Reading the interface between a nanobody and a DUF86 domain-containing protein

The target is a DUF86 domain-containing protein: MIESDAIRLRHMLDAAQRAMSFAARRSREDLDKDEMLTLSLVKCIEIIGEAATKVSDECQKTNPGIPWDDIIGMRNRLIHAYFDINRDIVWSTITEDLPSLVAELKAVLPDESEQQT

The starting nanobody, numbered sequentially along its chain: QVQLVESGGGLVQAGGSLRLSCAASGFDFSIVNTHWYRQAPGKEREWVAAISAGGRWKHYADSVKGRFTISRDNAKNTVYLQMNSLKPEDTAVYYCNVKALDEDFGVYDYWGQGTQVTVSS

The two are predicted to dock like this:
């Protein structure tokens, strides 16, 4: 795996973990009341998708267990129009899809502890 | 303790079908992505198919697209691989695999013991 691909995978992982942290101890209903939370979650999902588009074809083919097309396309499913965020899809992405994506990304990344530097 | 047990392998003629099962204990398939891998004699283990935690994202290796279908039954905590139009080159030991997060965000990588599929011409 080339270094630029590892960097992009780490960006995906960091954004996914950040989104899960922002949503911790929250509920779906909080997205109706807290626009800052909602926009922060959407931004994390956009970062994940954008980073995934920049991972090389070779890295994607050597890691076929990662659902690349779904990850790249997931922000399109959130935003029906640029002012109309689908909060149900935001919530389901964070709670149902991101935890398993984090596990997949950690399994692919080099065995460097994030806490050992 | 997490365990994965594959079953459903056997001997089948080319053009036939088999359905593999992966039954889990110690975790719920709805919170992990589940993968099928296979390893033919003398070859490296290769990825075959995956189903996402939500069950909506399914994807397959090019060599099996259109012939294999991955699915999940949450009530039985079991993932399936329906293998149709089998070819001799599908002969391998088939393994299911999951990656799970613990509460400290460590990753556990679990494998079953495998089930043998043999396709005769």
């Amino acid at each position: 795996m080339i270094e630029s691909d590892a960097i992009r995978l780490r960006h995906m992982l960091d954004a996914a973990q950040r989104a899960m942290s922002f949503a911790a101890r929250r509920s779906r209903e909080d997205l109706d009341k807290d626009e800052m939370l909602t926009l922060s979650l959407v931004k994390c999902i956009e970062i994940i998708g954008e980073a995934a588009t920049k991972v090389s074809d070779e890295c994607q083919k050597t890691n076929p267990g990662i659902p690349w097309d779904d990850i790249i396309g997931m922000r399109n499913r959130l935003i029906h129009a640029y002012f109309d965020i689908n909060r149900d899809i935001v919530w389901s992405t964070i709670t149902e899809d991101l935890p398993s994506l984090v596990a997949e990304l950690k399994a692919v990344l080099p065995d460097e502890s994030e806490q050992q530097t | 303790q997490v365990q994965l047990v594959e079953s459903g392998g056997g001997l089948v003629q080319a053009g036939g079908s088999l359905r593999l099962s992966c039954a889990a204990s110690g975790f719920d398939f709805s919170i992990v992505n589940t993968h099928w891998y296979r390893q033919a004699p003398g070859k490296e283990r290769e990825w075959v198919a995956a189903i996402s935690a939500g069950g909506r994202w399914k994807h397959y290796a090019d060599s099996v697209k259109g012939r294999f279908t991955i699915s999940r039954d949450n009530a039985k905590n079991t993932v399936y691989l329906q293998m149709n139009s089998l070819k001799p080159e599908d002969t391998a030991v088939y393994y299911c695999n999951v990656k799970a997060l613990d509460e400290d965000f460590g990753v556990y990588d679990y494998w079953g013991q495998g089930t043998q599929v043999t396709v005769s011409s």

Every structure and outcome here reflects a computational prediction of the interface rather than a laboratory measurement.

Problem: Binder Lys99, in CDR3, rests against the target's helical Glu104 and Ala107. What does K99E do?

Solution: The variant ranks lower, and the starting design remains the incumbent, the best so far. No reliable binding arrangement emerges, plausibly because the new negative charge repels target Glu104.

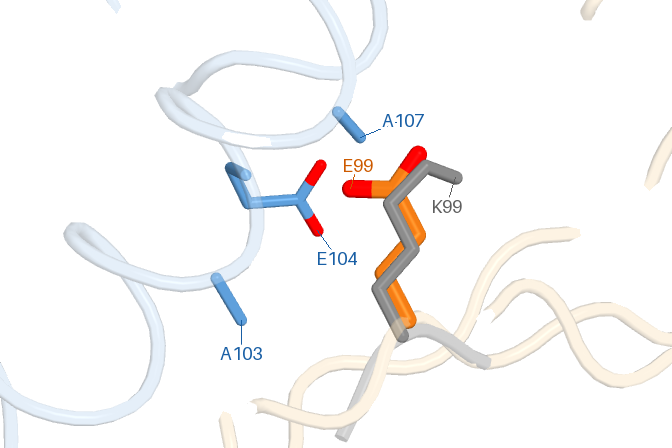
K99E laid onto the earlier pose near target Ala103, Glu104 and Ala107, with the old side chain gray, the new one orange and target residues blue. The close-ups each come from a single predicted structure, whose polar contacts are dashed; the text counts only contacts that most of the models share.

Problem: In CDR2, binder Arg56 forms salt bridges with target Glu96 and Asp97. How does R56Y fare?

Solution: Predicted affinity decreases sharply, and the nanobody cannot be placed with confidence. Tyrosine has no positive charge to offer this acidic patch, which likely explains the loss.

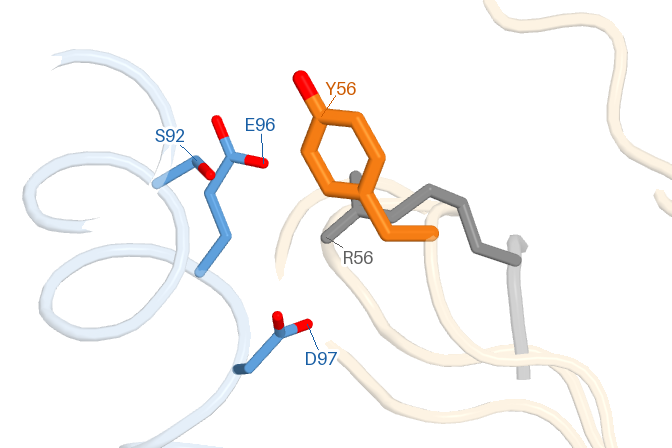
R56Y beside target Ser92, Glu96 and Asp97.

Problem: Binder Gly54 grazes target Glu96 and Asp97, Arg56 bridges to them, Lys99 meets target Glu104 and Ala107, and Phe105 has no lasting partner. What follows from G54N + R56N + K99R + F105W?

Solution: The combination is inferior by the score, with an uncertain pose. Removing Arg56's charge is a suspect, but no replacement can be singled out.

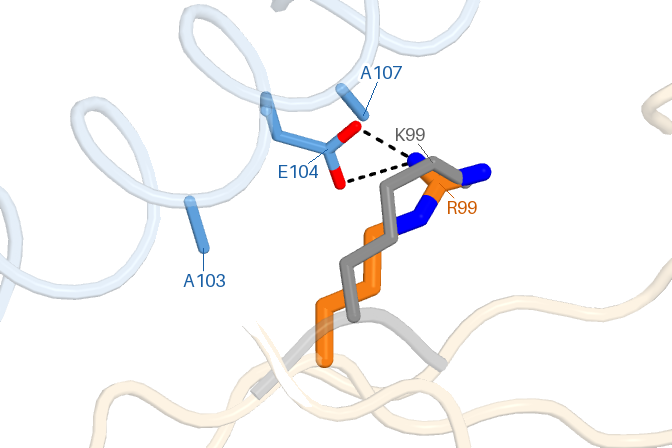
K99R near target Ala103, Glu104 and Ala107.

Problem: Binder His59, in CDR2, hydrogen-bonds to the backbone of target Pro64 and Gly65 and leans on Pro67. What about H59F?

Solution: It ranks far lower and yields no dependable complex. Phenylalanine keeps a flat ring but lacks histidine's nitrogens, suggesting that this target loop needs a hydrogen-bonding partner.

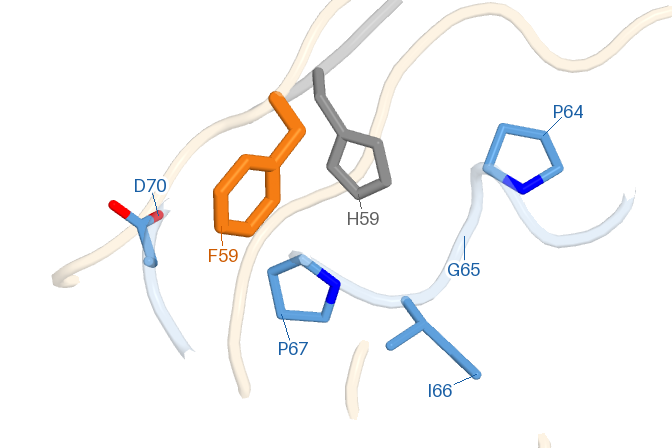
H59F beside target Pro64, Gly65, Ile66, Pro67 and Asp70.

Problem: Binder Leu101, in CDR3, lies against target Val102 and Ala103. How does L101I compare?

Solution: The replacement is predicted to be deleterious, and the pose becomes unreliable. Isoleucine is equally hydrophobic but branches nearer the backbone, a shape that may fit this helix surface poorly.

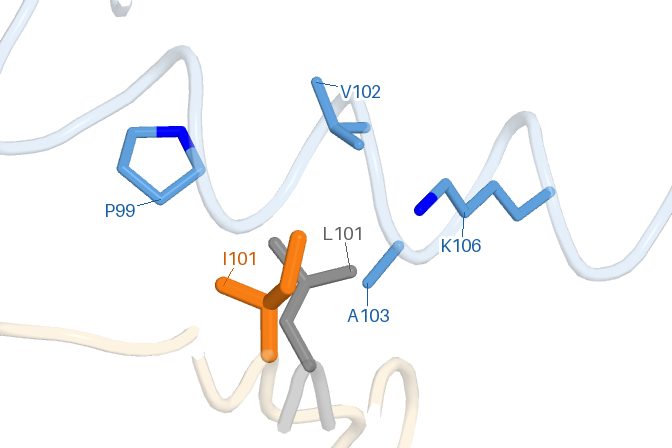
L101I near target Pro99, Val102, Ala103 and Lys106.

Problem: Binder Gly54, in CDR2, only brushes target Glu96 and Asp97. What does G54A do?

Solution: Predicted affinity increases, making this the incumbent. The new methyl group meets target Glu96, and binder Val107 gains contact with target Ala103. Alanine may fill a small gap or steady the loop carrying Arg56.

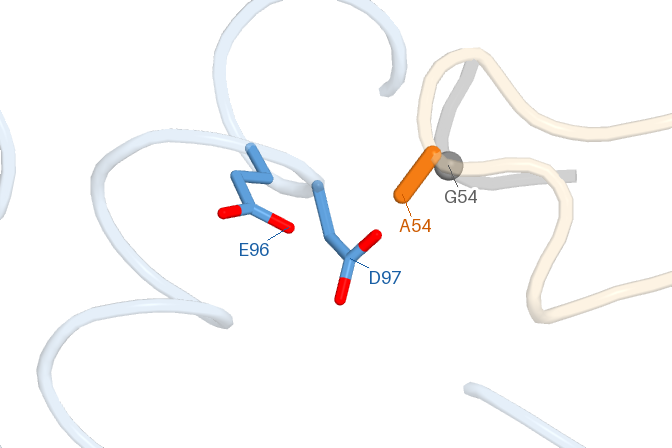
G54A beside target Glu96 and Asp97.

Problem: Binder Val32, in CDR1, has only marginal contact with target Ser100. What happens with V32Y?

Solution: The design ranks much lower. Tyrosine merely skims target Pro99 and Ser100. Binder Val107 loses target Ala103, while backbone hydrogen bonds appear elsewhere. These contacts do not explain so large a drop, though the bulky ring may disturb CDR1.

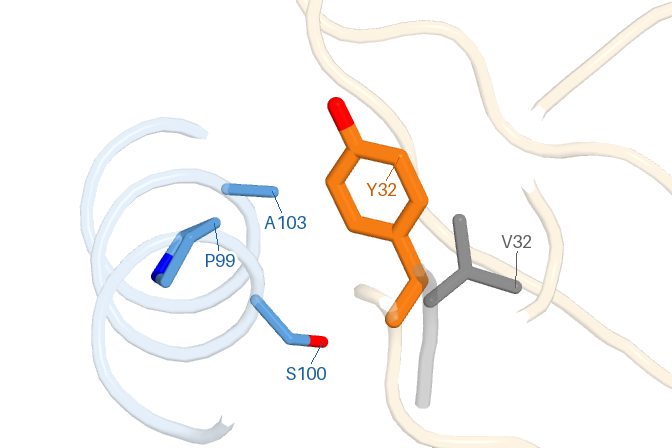
V32Y near target Pro99, Ser100 and Ala103.

Problem: Binder Phe105, in CDR3, makes no consistent contact with the target. How does F105G fare?

Solution: It is superior by the score and becomes the incumbent. Gly105 hydrogen-bonds through its backbone to target Lys106. Binder His59 adds a bond to the backbone of target Ile66, while Leu101 leaves target Val102. Glycine's flexibility probably lets the loop approach the helix.

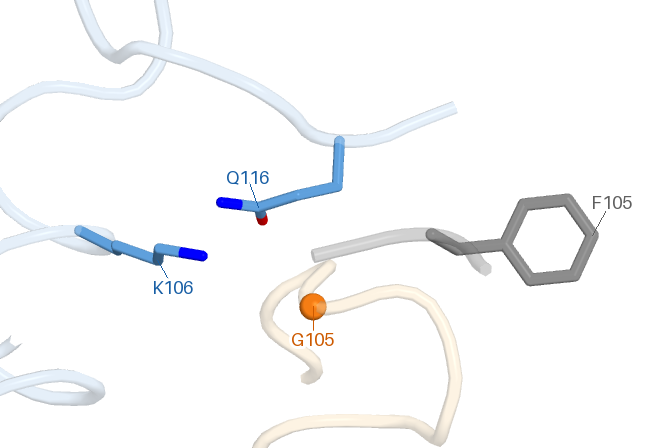
F105G, with the old binder laid onto the new pose, near target Lys106 and Gln116.

Problem: Binder Asn33, in CDR1, hydrogen-bonds to target Ser100 and sits against Glu104. What is the effect of N33P?

Solution: Predicted affinity falls steeply. Proline touches both residues but loses the hydrogen bond, and binder His59 loses its bond to target Ile66. Added packing by binder Ala54 and Trp57 apparently cannot make up for these polar links.

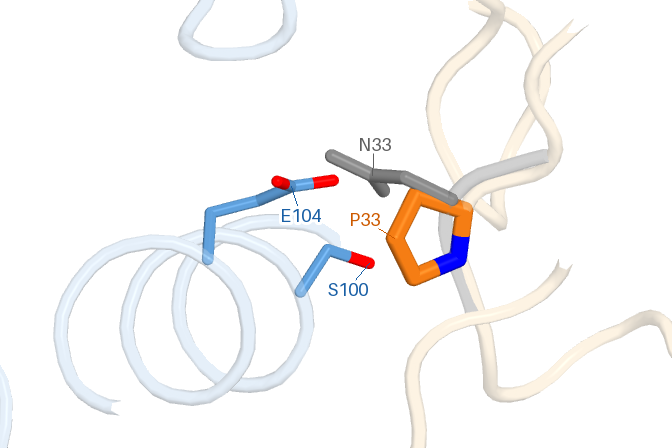
N33P beside target Ser100 and Glu104.

Problem: Binder Leu101 now contacts target Ala103, while binder Gly106 has no regular partner. What comes of L101M + G106Y?

Solution: The pair ranks higher and is carried forward. Met101 reaches target Val102 and Lys106, and binder Tyr106 and Tyr108 both meet Glu114 in the target's C-terminal tail. Binder Val107 loses target Ala107. The wider footprint may help, but the credit cannot be divided.

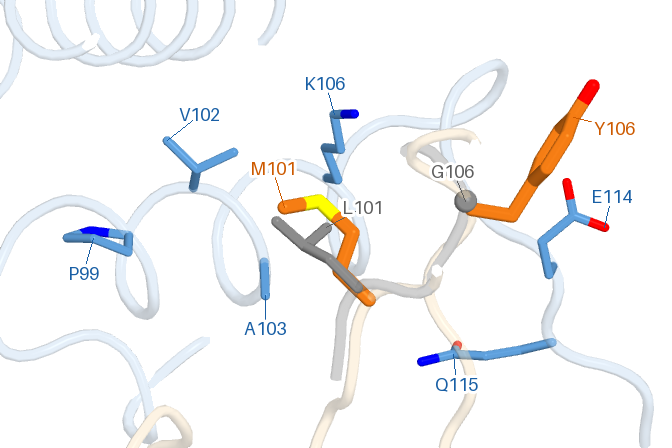
L101M + G106Y near target Pro99, Val102, Ala103, Lys106, Glu114 and Gln115.

Problem: Binder Ala54 now just skims target Glu96 and Asp97, where Arg56 forms its salt bridges. Binder Lys99 meets target Glu104 and Ala107, and Asp109 grazes target Gln115. How does A54G + R56G + K99D + D109T do?

Solution: The set is predicted to be strongly deleterious, with no credible pose. Losing Arg56 and placing an acid near target Glu104 both echo earlier setbacks, though their shares are unknown.

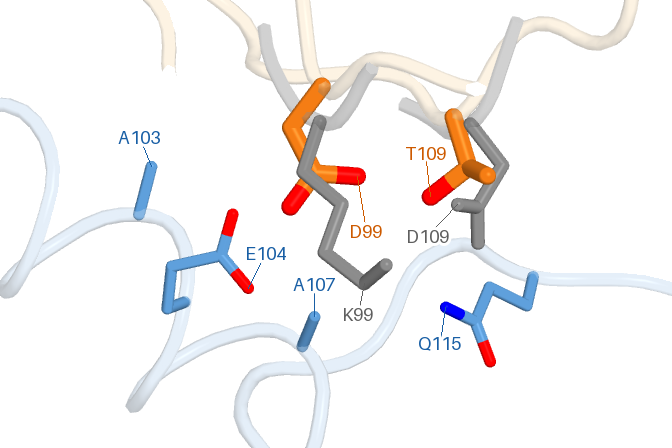
K99D + D109T laid onto the earlier pose near target Ala103, Glu104, Ala107 and Gln115.

Problem: Binder Lys99 still lies against target Glu104 and Ala107. What does K99N do?

Solution: It is predicted to be roughly neutral, so the incumbent stays. Asparagine keeps both contacts and hydrogen-bonds to Glu104. Binder Val107 regains target Ala107, while Tyr108 loses target Glu114. A positive charge seems unnecessary here if a neutral hydrogen-bond donor takes its place.

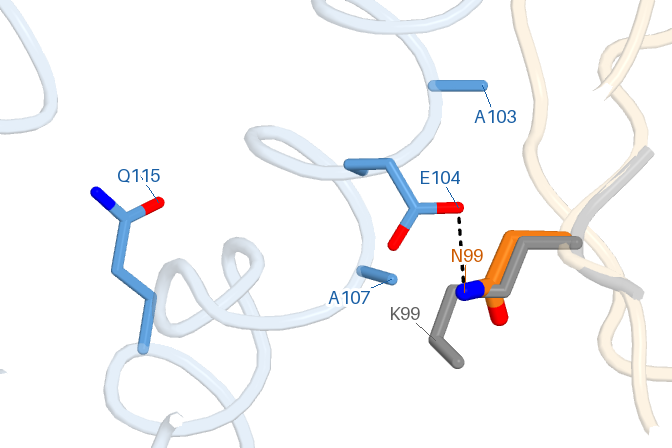
K99N near target Ala103, Glu104, Ala107 and Gln115.

Problem: Binder Lys99 contacts target Glu104 and Ala107, and Met101 contacts target Val102 and Lys106. Binder Val107 meets target Ala103 and Lys106, and Asp109 brushes target Gln115. What results from K99N + M101L + V107A + D109R?

Solution: Predicted affinity increases, and the whole set enters the incumbent. Asn99 hydrogen-bonds to target Glu104, and Leu101 covers target Ala103 and Lys106. Binder Ala107 nestles against target Lys106, Ala107 and Ser113, pairing backbone to backbone with Glu112 and Glu114. Arg109 hydrogen-bonds to the backbone of target Ala107 and, through its own backbone, to Gln116.

Binder Tyr106 also spreads onto target Glu112 and Ser113, although binder Asp102 comes near the like-charged Glu114. Closer pairing with the tail is a plausible cause of the gain, but only K99N has been tested alone, with little effect.

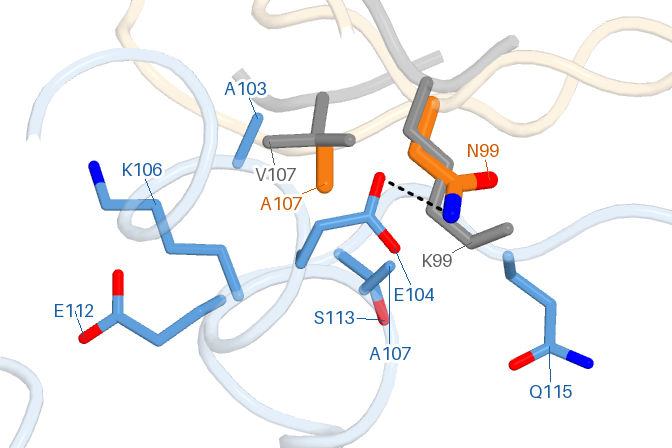
V107A + K99N near target Ala103, Glu104, Lys106, Ala107, Glu112, Ser113 and Gln115.

Problem: Binder Val32 remains at the fringe of target Ser100. How does V32T compare?

Solution: The ranking hardly moves, and the incumbent keeps valine. Threonine is just as peripheral. Binder Ile31 gains target Pro99, while Tyr106 loses target Ser113 and Glu114. Threonine's valine-like size may explain why it is tolerated where tyrosine is not.

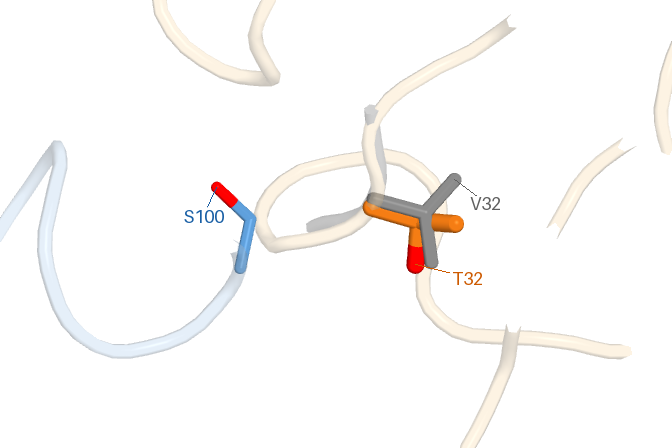
V32T beside target Ser100.

Problem: Binder Asn33 retains its hydrogen bond to target Ser100 and its contact with Glu104. What about N33G?

Solution: This variant is far inferior by the score. Glycine scarcely reaches either residue, binder Asn99 loses packing against target Glu104, and Arg109 loses its bond to target Gln116. As with proline, the missing amide is the likely cause.

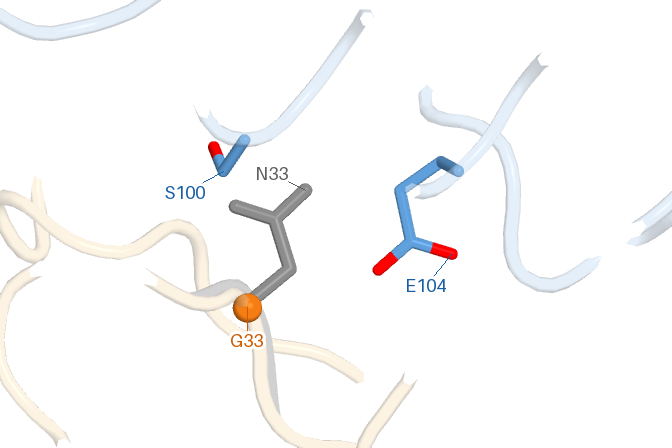
N33G beside target Ser100 and Glu104.

Problem: Binder His35, in CDR1, touches target Gly65 and Glu104 and hydrogen-bonds to the latter. What does H35K do?

Solution: Predicted affinity decreases. Lysine keeps Gly65 and forms a salt bridge with Glu104, and binder Asn33 gains a bond to Gly65's backbone. However, binder Trp47, Trp57 and His59 lose contacts with target Gly65, Met74 and Pro64, respectively. The compact histidine may seat these neighbors better.

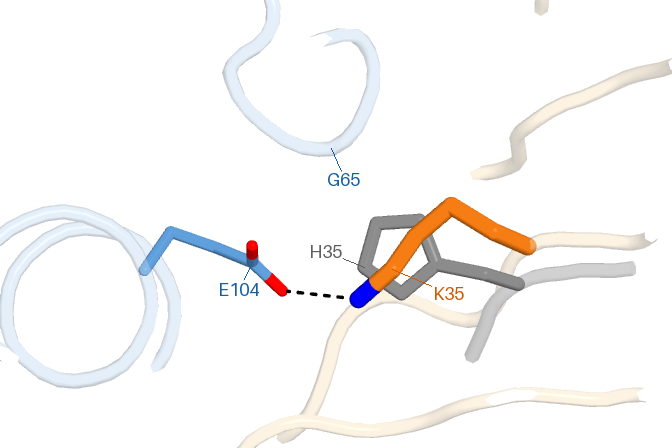
H35K between target Gly65 and Glu104.

Problem: Binder Ala107 sits against target Lys106, Ala107 and Ser113, its backbone bonded to Glu112 and Glu114. How does A107R fare?

Solution: It ranks lower. Arginine touches target Ala107 and hydrogen-bonds to its backbone, but the pairing with the tail disappears, as do binder Tyr106's contacts with target Glu112 and Glu114. A long side chain probably crowds the tail away.

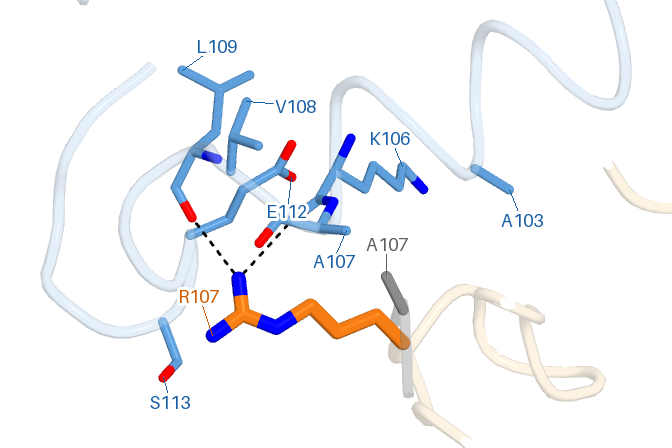
A107R near target Ala103, Lys106, Ala107, Val108, Leu109, Glu112 and Ser113.

Problem: Binder Ala54 borders target Glu96 and Asp97, and Arg56 bridges to them. Binder Asn99 bonds to target Glu104 and touches Ala107, while Tyr106 lies along target Glu112 to Glu114. What follows from A54G + R56G + N99Y + Y106D?

Solution: Predicted affinity drops heavily. The salt bridges vanish, Tyr99 keeps the packing without the hydrogen bond, and Asp106 makes no stable contact with the acidic tail. Binder Asn33 gains contacts, but Trp57 and His59 lose some. Any of these losses could contribute.

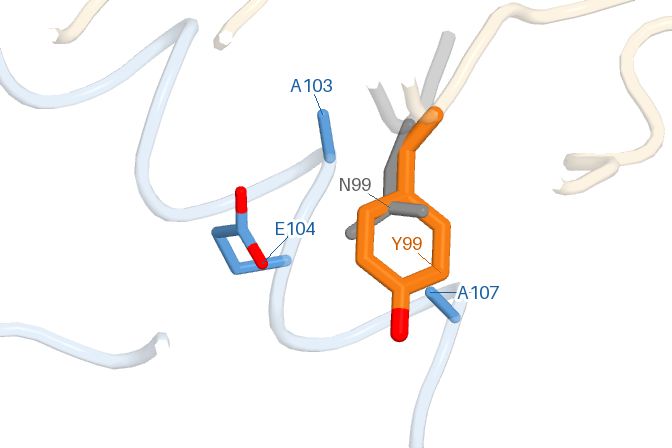
N99Y near target Ala103, Glu104 and Ala107.

Problem: Binder Val32 grazes target Ser100, and His35 contacts target Gly65 and Glu104. Binder Tyr108 rests on target Glu114 and Gln116, and Arg109 bonds to target Ala107 and Gln116. What comes of V32E + H35S + Y108R + R109Y?

Solution: The design ranks far lower and has no trustworthy pose. Both the helix and tail contacts may be disrupted, but the cause cannot be isolated.

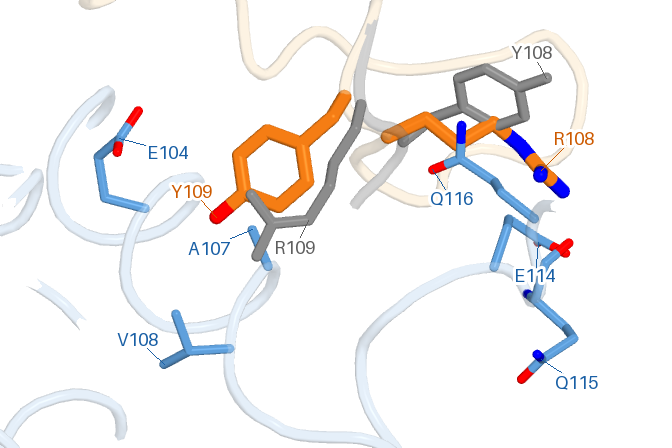
R109Y + Y108R laid onto the earlier pose near target Glu104, Ala107, Val108, Glu114, Gln115 and Gln116.

The best design comes from round 13 and carries G54A + K99N + F105G + G106Y + V107A + D109R, with position 101 back to leucine. It ranks far above the start, and its interface is predicted with confidence.

Its sequence is: QVQLVESGGGLVQAGGSLRLSCAASGFDFSIVNTHWYRQAPGKEREWVAAISAAGRWKHYADSVKGRFTISRDNAKNTVYLQMNSLKPEDTAVYYCNVNALDEDGYAYRYWGQGTQVTVSS

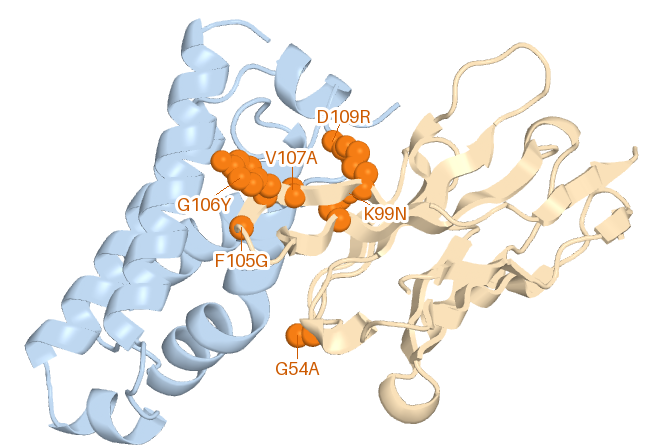
The final complex, with the target pale blue, the binder pale orange and side chains that differ from the start as orange spheres.

Against the target's helical surface, the predictions favor binder Arg56 opposite Glu96 and Asp97, a small alanine at 54, and Asn33 bonding to Ser100. Target Glu104 is well served by binder His35 and by asparagine or lysine at 99. The target's Pro64 to Pro67 loop suits a hydrogen-bonding histidine at 59, alongside binder Trp47 and Trp57, which are never varied.

Further along CDR3, the predictions favor leucine or perhaps methionine at 101, a flexible glycine at 105, and a small residue at 107 that permits backbone pairing with the target's tail. Binder Tyr106 and Arg109 accompany gains, though only in combinations. The predictions argue against an acid at 99, isoleucine at 101, lysine at 35, bulk at 32 or 107, and removing the polar groups at 33, 56 or 59.